# Exploring an antibody against ribosomal protein bS6

The target is small ribosomal subunit protein bS6 from Bifidobacterium longum.

Target sequence: MMSAHKYELMFIADPELDERGLKKLTEQYLELVTKEGGSFDEPDYWGRRKLAYEIAGKTEGNYVVVKYTAEPATSDELDRVLNLNESVIRTKILRKG

Starting antibody Fv, numbered sequentially along each chain: VH: EVQLQESGPSLVKPSQTLSLTCSVTGDSIGIDYWSWIRKFPGNKLEYMGYIDKRGDTIYHPSLKSRISITRDTSKNQHYLQLSSVTTEDTATYYCANLRNNYWGEGTLVTVSA VL: DIVLTQSPATLSVTPGDSVSLSCRASQSVDVFLHWYQQKSHESPRLLIKYTTKLLSGIPSRFSGSGSGTDFTLSINSVETEDFGMYFCQQSLSLPKTFGGGTKLEIK

Predicted structure:
Amino acid sequence: MMSAHKYELMFIADPELDERGLKKLTEQYLELVTKEGGSFDEPDYWGRRKLAYEIAGKTEGNYVVVKYTAEPATSDELDRVLNLNESVIRTKILRKG
Amino acid sequence: EVQLQESGPSLVKPSQTLSLTCSVTGDSIGIDYWSWIRKFPGNKLEYMGYIDKRGDTIYHPSLKSRISITRDTSKNQHYLQLSSVTTEDTATYYCANLRNNYWGEGTLVTVSA
Amino acid sequence: DIVLTQSPATLSVTPGDSVSLSCRASQSVDVFLHWYQQKSHESPRLLIKYTTKLLSGIPSRFSGSGSGTDFTLSINSVETEDFGMYFCQQSLSLPKTFGGGTKLEIK
Repeated sequence: MMSAHKYELMFIADPELDERGLKKLTEQYLELVTKEGGSFDEPDYWGRRKLAYEIAGKTEGNYVVVKYTAEPATSDELDRVLNLNESVIRTKILRKG
Repeated sequence: EVQLQESGPSLVKPSQTLSLTCSVTGDSIGIDYWSWIRKFPGNKLEYMGYIDKRGDTIYHPSLKSRISITRDTSKNQHYLQLSSVTTEDTATYYCANLRNNYWGEGTLVTVSA
Repeated sequence: DIVLTQSPATLSVTPGDSVSLSCRASQSVDVFLHWYQQKSHESPRLLIKYTTKLLSGIPSRFSGSGSGTDFTLSINSVETEDFGMYFCQQSLSLPKTFGGGTKLEIK
């Protein structure tokens, strides 16, 4: 199989989603990583922040940052399904190694 | 403000393809996510599918073999096609952006011989 | 598919009454449960998102509660403009699904 790489995910969620819902959403998507043999560090919840500019009709968002290890195909699928969730305003995945 | 308007034929014969257009007007910059929902006689609502800003789609599993949602960003329109219709497809069809809570007025499509 | 069961199907009340509308999910949807109102010849109108978050412009007599599988929309002192259909909708699992609706009508 393809070798795993280190990634960092940042995503911004709907400001109306409280901390419990944000954790549920985050944990649900990270199950894709562990189900496919990867691992992740404890998610870092940065809280609700003002955006520098309006994104998807929102002026604030809830930020989450997660470092994880996965195969490239798993990381691509994570990005895809996150962007299809209407509670997710923006995603950014950077390969770290 | 964003406005959504459905258009297309109000009567479709069984086995034909139902085709609807959603036209988006107003300040829609950064609002590139579109759903189709239908309401059957008897007030049942069904989420039919969704197209995102990248052109990726998710369809209701029961419709997956018959549904196509597409878009033309230059015209600020998106389209619903539902093939091989039956009388069970008679419904009011809405286009919507659920993230920002925009709904079209809806259009009734009757499937009848 | 997650089935949302709304009860009662019809609720007949006099303006000024306070009412509760129930929505039960066949499996947990956590807080990802939203409430819509739909009046005759109108499009659905979002009242509450994420179980409890009242949208701007919606009267404060509306409130939502619950989590997991059991959810309630409450209307304190029903007004004449409140009569119509009410739907719950879940957004946790695909496909997204709606409840069968509760009709709020004048007694």

Nobody measured binding here; every structure and outcome comes from computational prediction.

## VL Lys49 to Asn and VL Tyr50 to Trp

What happens when these neighbours at the start of CDR-L2 change together?

Prediction: The mutant ranks lower than the starting design, which remains the current lead. VL Lys49 forms a salt bridge with target Asp14, while Asn makes no lasting contact. Trp still lies against target Asp14, Glu16 and Leu17, but loses the tyrosine's hydrogen bonds to Asp14 and Ser87. Either polar loss could be responsible.

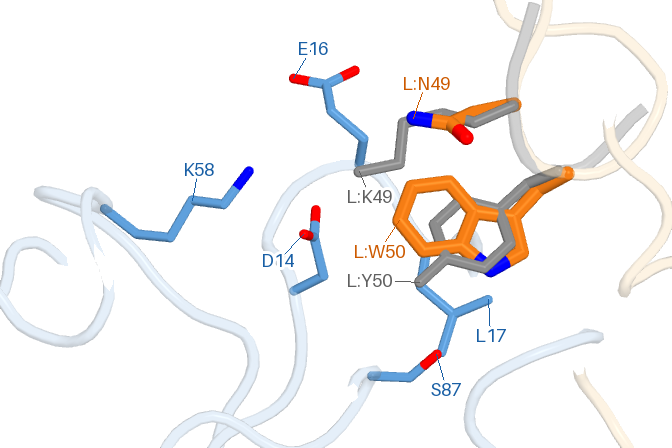
VL Tyr50 to Trp and Lys49 to Asn near target Asp14, Lys58 and Ser87, with old side chains gray, new ones orange and target residues blue. Dashes in these pictures mark polar contacts in a single prediction; some don't hold up in repeat predictions, and the text doesn't count them.

## VH Asp52 to Tyr and VL Phe32 to Asp

Can CDR-H2 gain a ring while CDR-L1 gives one up?

Prediction: Binding is much weaker, and no reliable complex emerges. In the current lead, VH Asp52 touches target Leu84, and VL Phe32 covers target Leu17, Gly21, Lys24 and Leu25. Putting a charge on that largely hydrophobic patch is probably costly, though the bulky Tyr may contribute.

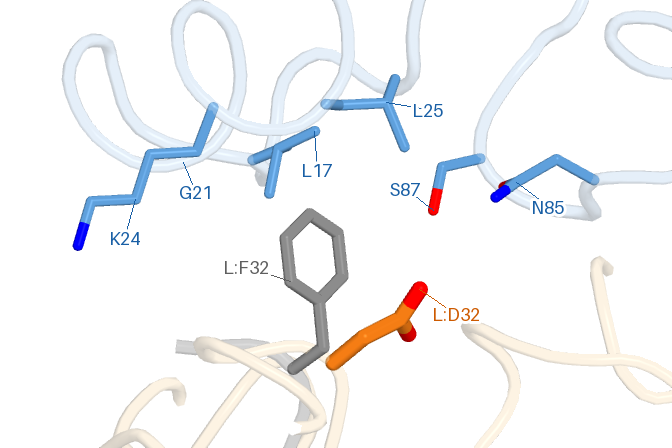
VL Phe32 to Asp beside target Leu17, Gly21, Lys24 and Leu25.

## VH Leu98 to Ile and VL Tyr50 to Leu

How do aliphatic replacements fare in CDR-H3 and CDR-L2?

Prediction: This is a far poorer predicted binder, with no dependable placement on the target. VH Leu98 normally rests against target Glu86, and Ile branches differently. Leu at VL 50 has neither tyrosine's flat ring nor its hydroxyl, which seems the more serious change.

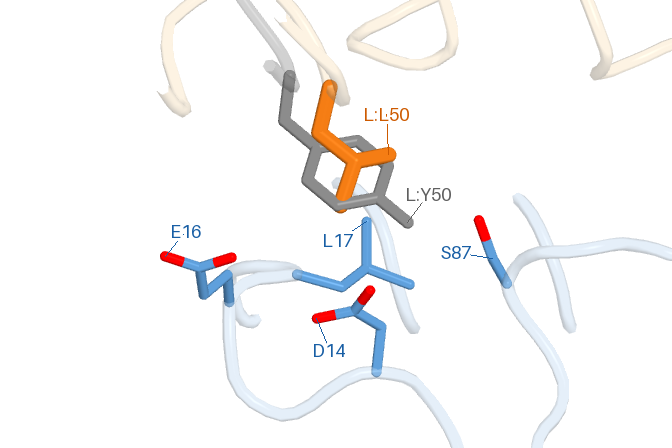
VL Tyr50 to Leu near target Asp14, Glu16, Leu17 and Ser87.

## VH Asp52 to Asn and VL Asp30 to Ser

What does removing a negative charge from both CDR-H2 and CDR-L1 do?

Prediction: The pair boosts binding and becomes the current lead. Where VH Asp52 simply touches target Leu84, Asn hydrogen-bonds to the backbone of target Asn83; its amide can donate a hydrogen bond, as a carboxylate cannot. VL Ser30 gives up a salt bridge with target Arg20 and only grazes Lys24, so that bridge appears dispensable.

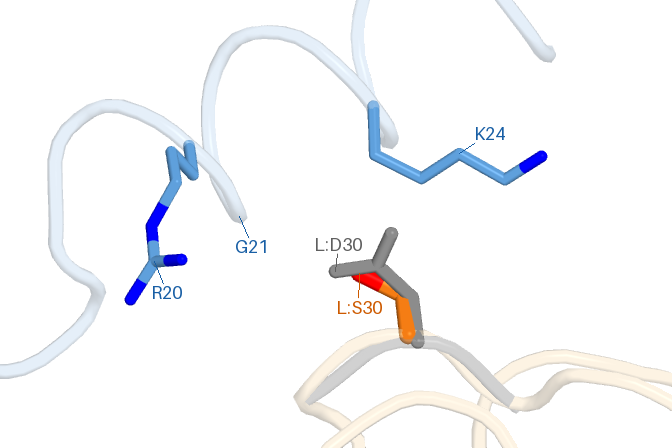
VL Asp30 to Ser beside target Arg20, Gly21 and Lys24.

## VH Tyr50 to Gly and VL Phe32 to Gly

What if CDR-H2 and CDR-L1 each lose an aromatic side chain?

Prediction: Binding is weaker than for the current lead. VH Tyr50 leans on target Leu84 and hydrogen-bonds to its backbone, while VL Phe32 covers the patch around target Leu25. Neither glycine keeps a stable contact. New interactions, including a hydrogen bond from VH Tyr33 to the Leu84 backbone, apparently cannot make up for the missing rings.

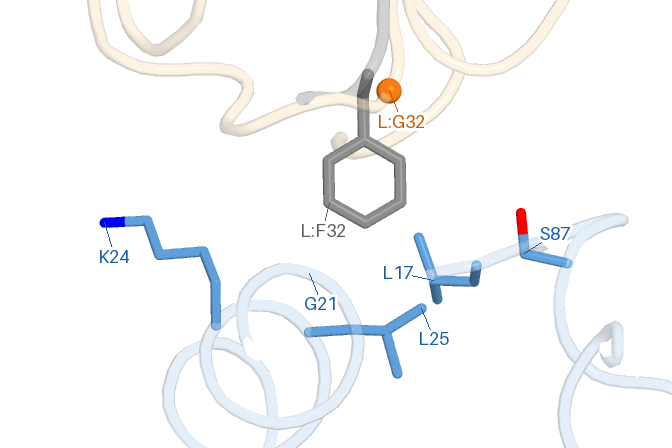
VL Phe32 to Gly near target Leu17, Gly21, Lys24 and Leu25.

## VH Ser35 to Ile and VH Asn52 to Leu

Do hydrophobic residues suit these CDR-H1 and CDR-H2 positions?

Prediction: The mutant ranks lower and is set aside. Ile35, like Ser, only brushes target Glu86. Leu52 trades the hydrogen bond to the target Asn83 backbone for contact with Leu84, and VH Tyr50 loses its backbone hydrogen bond too. Although VH Arg99 gains others, the result suggests that position 52 benefits from a polar amide.

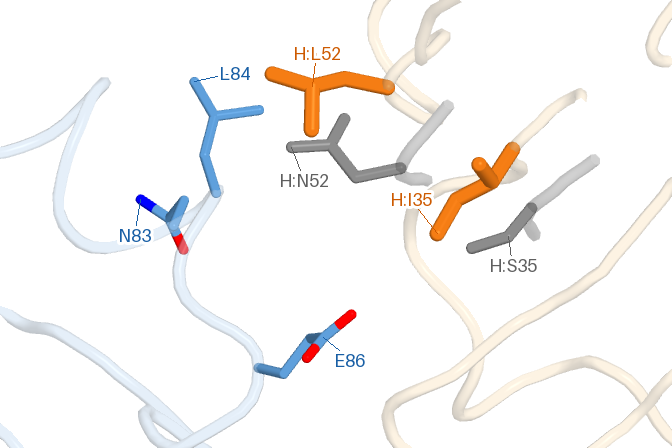
VH Asn52 to Leu and Ser35 to Ile beside target Asn83, Leu84 and Glu86.

## VH Lys53 to Tyr, VH Asp56 to Glu and VH Ile58 to Leu

How does CDR-H2 respond to these three replacements?

Prediction: Together they diminish binding, so the current lead stands. Tyr53 adds a hydrogen bond to target Asn83, where Lys has no regular partner. However, VH Asp56 and Ile58 both sit against target Leu84, whereas Glu56 only skims Arg80 and Asn83, and Leu58 hardly reaches Leu84. Looser packing around that leucine may outweigh the new bond.

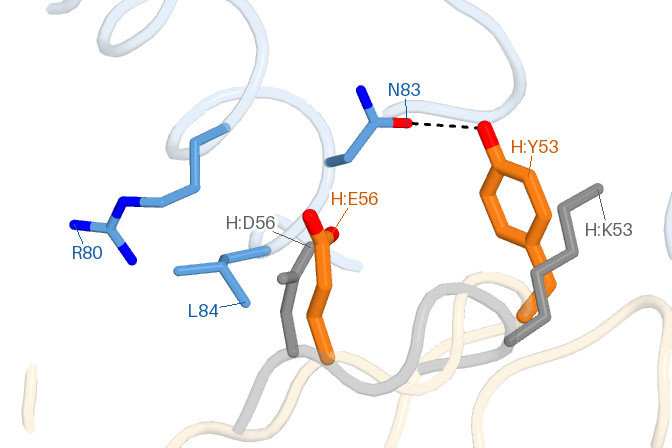
VH Asp56 to Glu and Lys53 to Tyr near target Arg80, Asn83 and Leu84.

## VL Phe32 to Leu and VL Leu92 to Gln

What follows from an aliphatic residue in CDR-L1 and an amide in CDR-L3?

Prediction: The mutant ranks far below the current lead. Leu32 makes only glancing contact with target Leu25, Asn85 and Ser87, so hydrophobicity alone seems a poor substitute for the ring. Gln92 loses leucine's contact with target Lys24 and scarcely meets Gln28. Across the interface, VH Asn52 loses its backbone hydrogen bond and VH Arg54 its salt bridge with target Asp79.

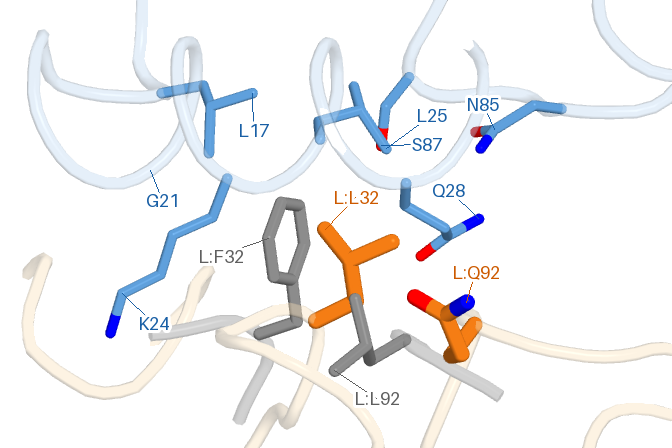
VL Phe32 to Leu and Leu92 to Gln near target Leu17, Lys24, Leu25 and Gln28.

## VL Ser30 to Gln and VL Val31 to His

Does CDR-L1 benefit from larger polar side chains?

Prediction: Binding drops sharply, and the antibody's position becomes uncertain. In the current lead, VL Ser30 just reaches target Lys24, and VL Val31 lightly touches Leu17, Asp18 and Gly21. Such slight contacts do not explain the result, though crowding against the target helix is possible.

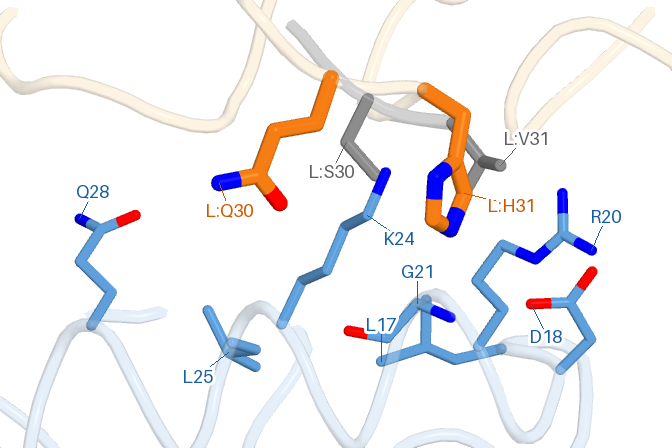
VL Val31 to His and Ser30 to Gln near target Leu17, Asp18, Gly21 and Lys24.

## VL Phe32 to Leu and VL Leu92 to Trp

What if the CDR-L1 leucine comes with a large ring in CDR-L3?

Prediction: This is a poorer predicted binder than the current lead. Leu32 again makes only faint contacts, and VH Asn52 again loses its hydrogen bond. Trp92, however, extends beyond target Lys24 to Leu25 and Gln28. The setback is smaller than with Gln92, the only difference between the two mutants, suggesting that a ring suits this stretch of helix better.

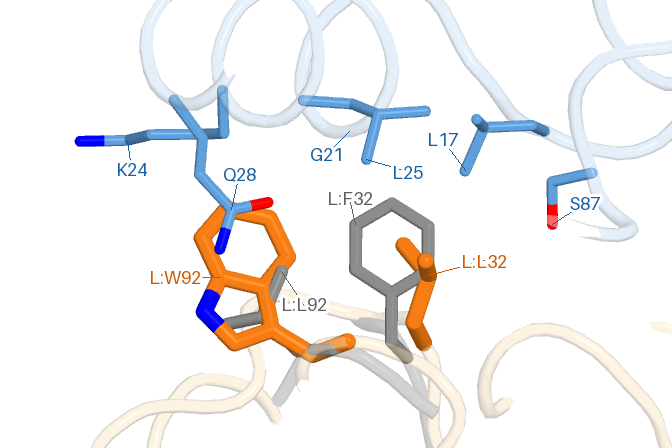
VL Phe32 to Leu and Leu92 to Trp beside target Leu17, Lys24, Leu25 and Gln28.

## VH Arg99 to Ser and VL Tyr50 to Ala

Can small residues serve in CDR-H3 and CDR-L2?

Prediction: The mutant ranks much lower, without a credible bound arrangement. VH Arg99 ordinarily contacts target Ala56 and hydrogen-bonds to the backbone of Glu86 and Val88, and Ser has far less reach. Ala removes the ring and hydroxyl of VL Tyr50 as well, so the blame cannot be divided.

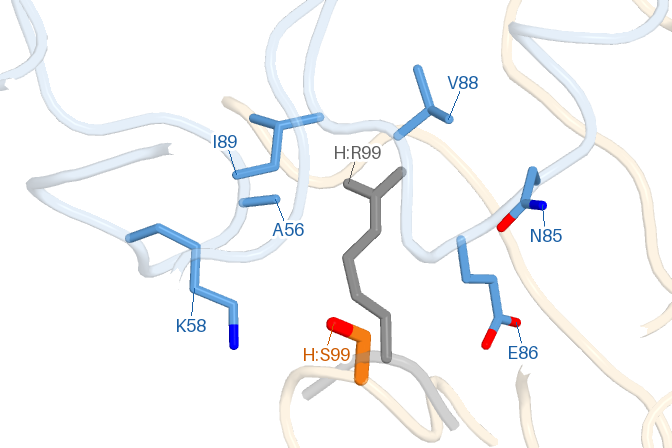
VH Arg99 to Ser near target Ala56, Glu86 and Val88.

## VH Tyr33 to Ser and VL Leu92 to Phe

What comes of removing a ring from CDR-H1 and adding one to CDR-L3?

Prediction: Binding is stronger, making this the current lead. Ser33 gives up tyrosine's contacts with target Asn83, Leu84 and Glu86, but VH Gly30 gains a backbone hydrogen bond with target Gly57, perhaps because the loop can settle differently. VL Phe92 shifts the contact from target Lys24 to Gln28, which also hydrogen-bonds to its backbone. Either replacement, or both, may be helping.

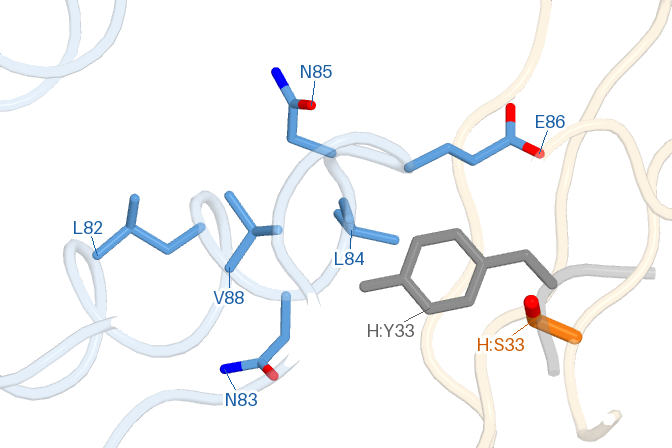
VH Tyr33 to Ser beside target Asn83, Leu84 and Glu86.

## VH Tyr50 to Ser, VH Asp56 to Tyr and VL Phe32 to Arg

How does the antibody handle relocating a CDR-H2 tyrosine and adding a positive charge to CDR-L1?

Prediction: Binding is far weaker, with no trustworthy complex. The replacements remove VH Tyr50 from target Leu84 and Glu86, and VL Phe32 from Leu17, Gly21 and Leu25, while enlarging VH Asp56, a marginal contact. Arginine probably suits the hydrophobic patch poorly, although its effect is not isolated.

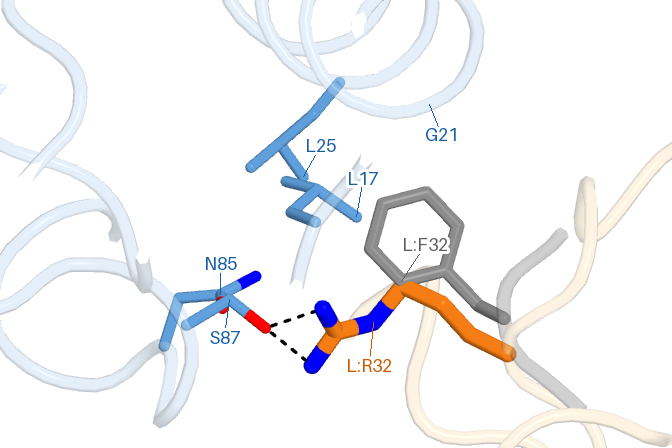
VL Phe32 to Arg near target Leu17, Gly21 and Leu25.

## VH Ser33 to Gly, VH Lys53 to Tyr and VH Ile58 to Leu

What do two earlier CDR-H2 replacements do alongside a glycine in CDR-H1?

Prediction: The mutant is a better predicted binder and takes over as the current lead. Gly33, like Ser, has no persistent contact. Unlike Lys, Tyr53 hydrogen-bonds to target Asn83 and lies against Arg90, while Leu58 preserves the contact with Leu84. The VH Ile31 backbone now bonds to target Arg90, and VH Ser35 to Glu86, though the Gly30 bond disappears. Keeping VH Asp56, or having more room at position 33, may explain why Tyr53 and Leu58 fare differently here.

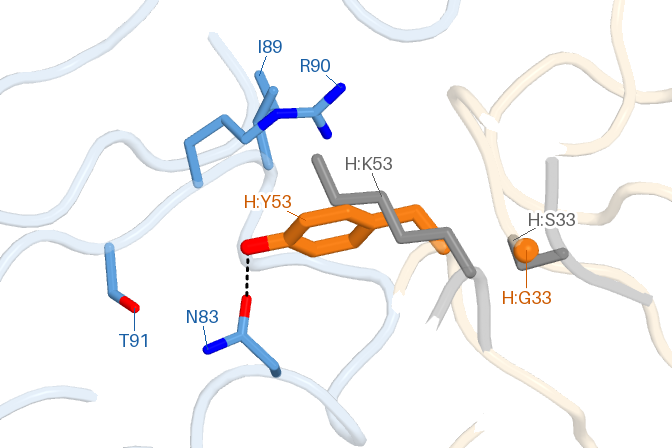
VH Lys53 to Tyr and Ser33 to Gly near target Asn83 and Arg90.

## VH Arg54 to Lys and VH Arg99 to Tyr

Are the arginines in CDR-H2 and CDR-H3 replaceable?

Prediction: The pair greatly diminishes binding, leaving the current lead in place. Lys54 keeps the salt bridge with target Asp79 but loses the hydrogen bond to Thr91. Tyr99 touches target Asp14, Lys58, Glu86 and Ile89, yet lacks arginine's backbone hydrogen bonds to Glu86 and Val88. Both positions may depend on arginine's ability to donate several hydrogen bonds.

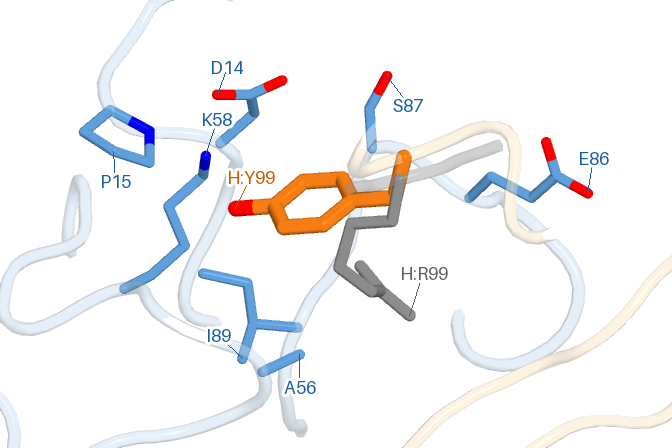
VH Arg99 to Tyr near target Asp14, Lys58, Glu86 and Ile89.

## What bS6 wants from a binder

The best design carries VH Gly33, Asn52, Tyr53 and Leu58 with VL Ser30 and Phe92. It ranks far above the start, and its interface is modelled with confidence.

Final sequences: VH: EVQLQESGPSLVKPSQTLSLTCSVTGDSIGIDGWSWIRKFPGNKLEYMGYINYRGDTLYHPSLKSRISITRDTSKNQHYLQLSSVTTEDTATYYCANLRNNYWGEGTLVTVSA VL: DIVLTQSPATLSVTPGDSVSLSCRASQSVSVFLHWYQQKSHESPRLLIKYTTKLLSGIPSRFSGSGSGTDFTLSINSVETEDFGMYFCQQSFSLPKTFGGGTKLEIK

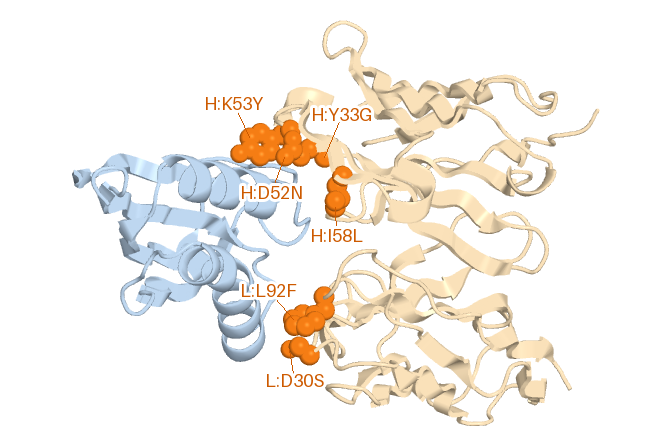
The final complex, with the target pale blue, the binder pale orange and side chains that differ from the start as orange spheres.

Replacements always came in groups, so individual preferences are inferences. The predictions favor aromatic rings in VL: Phe32 over target Leu17, Gly21 and Leu25, Phe92 against Lys24 and Gln28, and Tyr50 hydrogen-bonding to Asp14 and Ser87, supported by the Lys49 salt bridge to Asp14.

In VH, they favor Tyr50 and an aliphatic residue at 58 against target Leu84, Asn52 and Tyr53 bonding to Asn83, and a small residue at 33. Arg54 engages target Asp79 and Thr91, and Arg99 holds the backbone of Glu86 and Val88. Target Glu86 also has polar partners in VH Ser35, VH Tyr47 and VL Lys96.

The predictions argue against giving up the ring at VL 32 or the tyrosine at position 50 of either chain, enlarging VL 30 and 31 together, or trading hydrogen bonds at VH 52 and 99 for packing alone.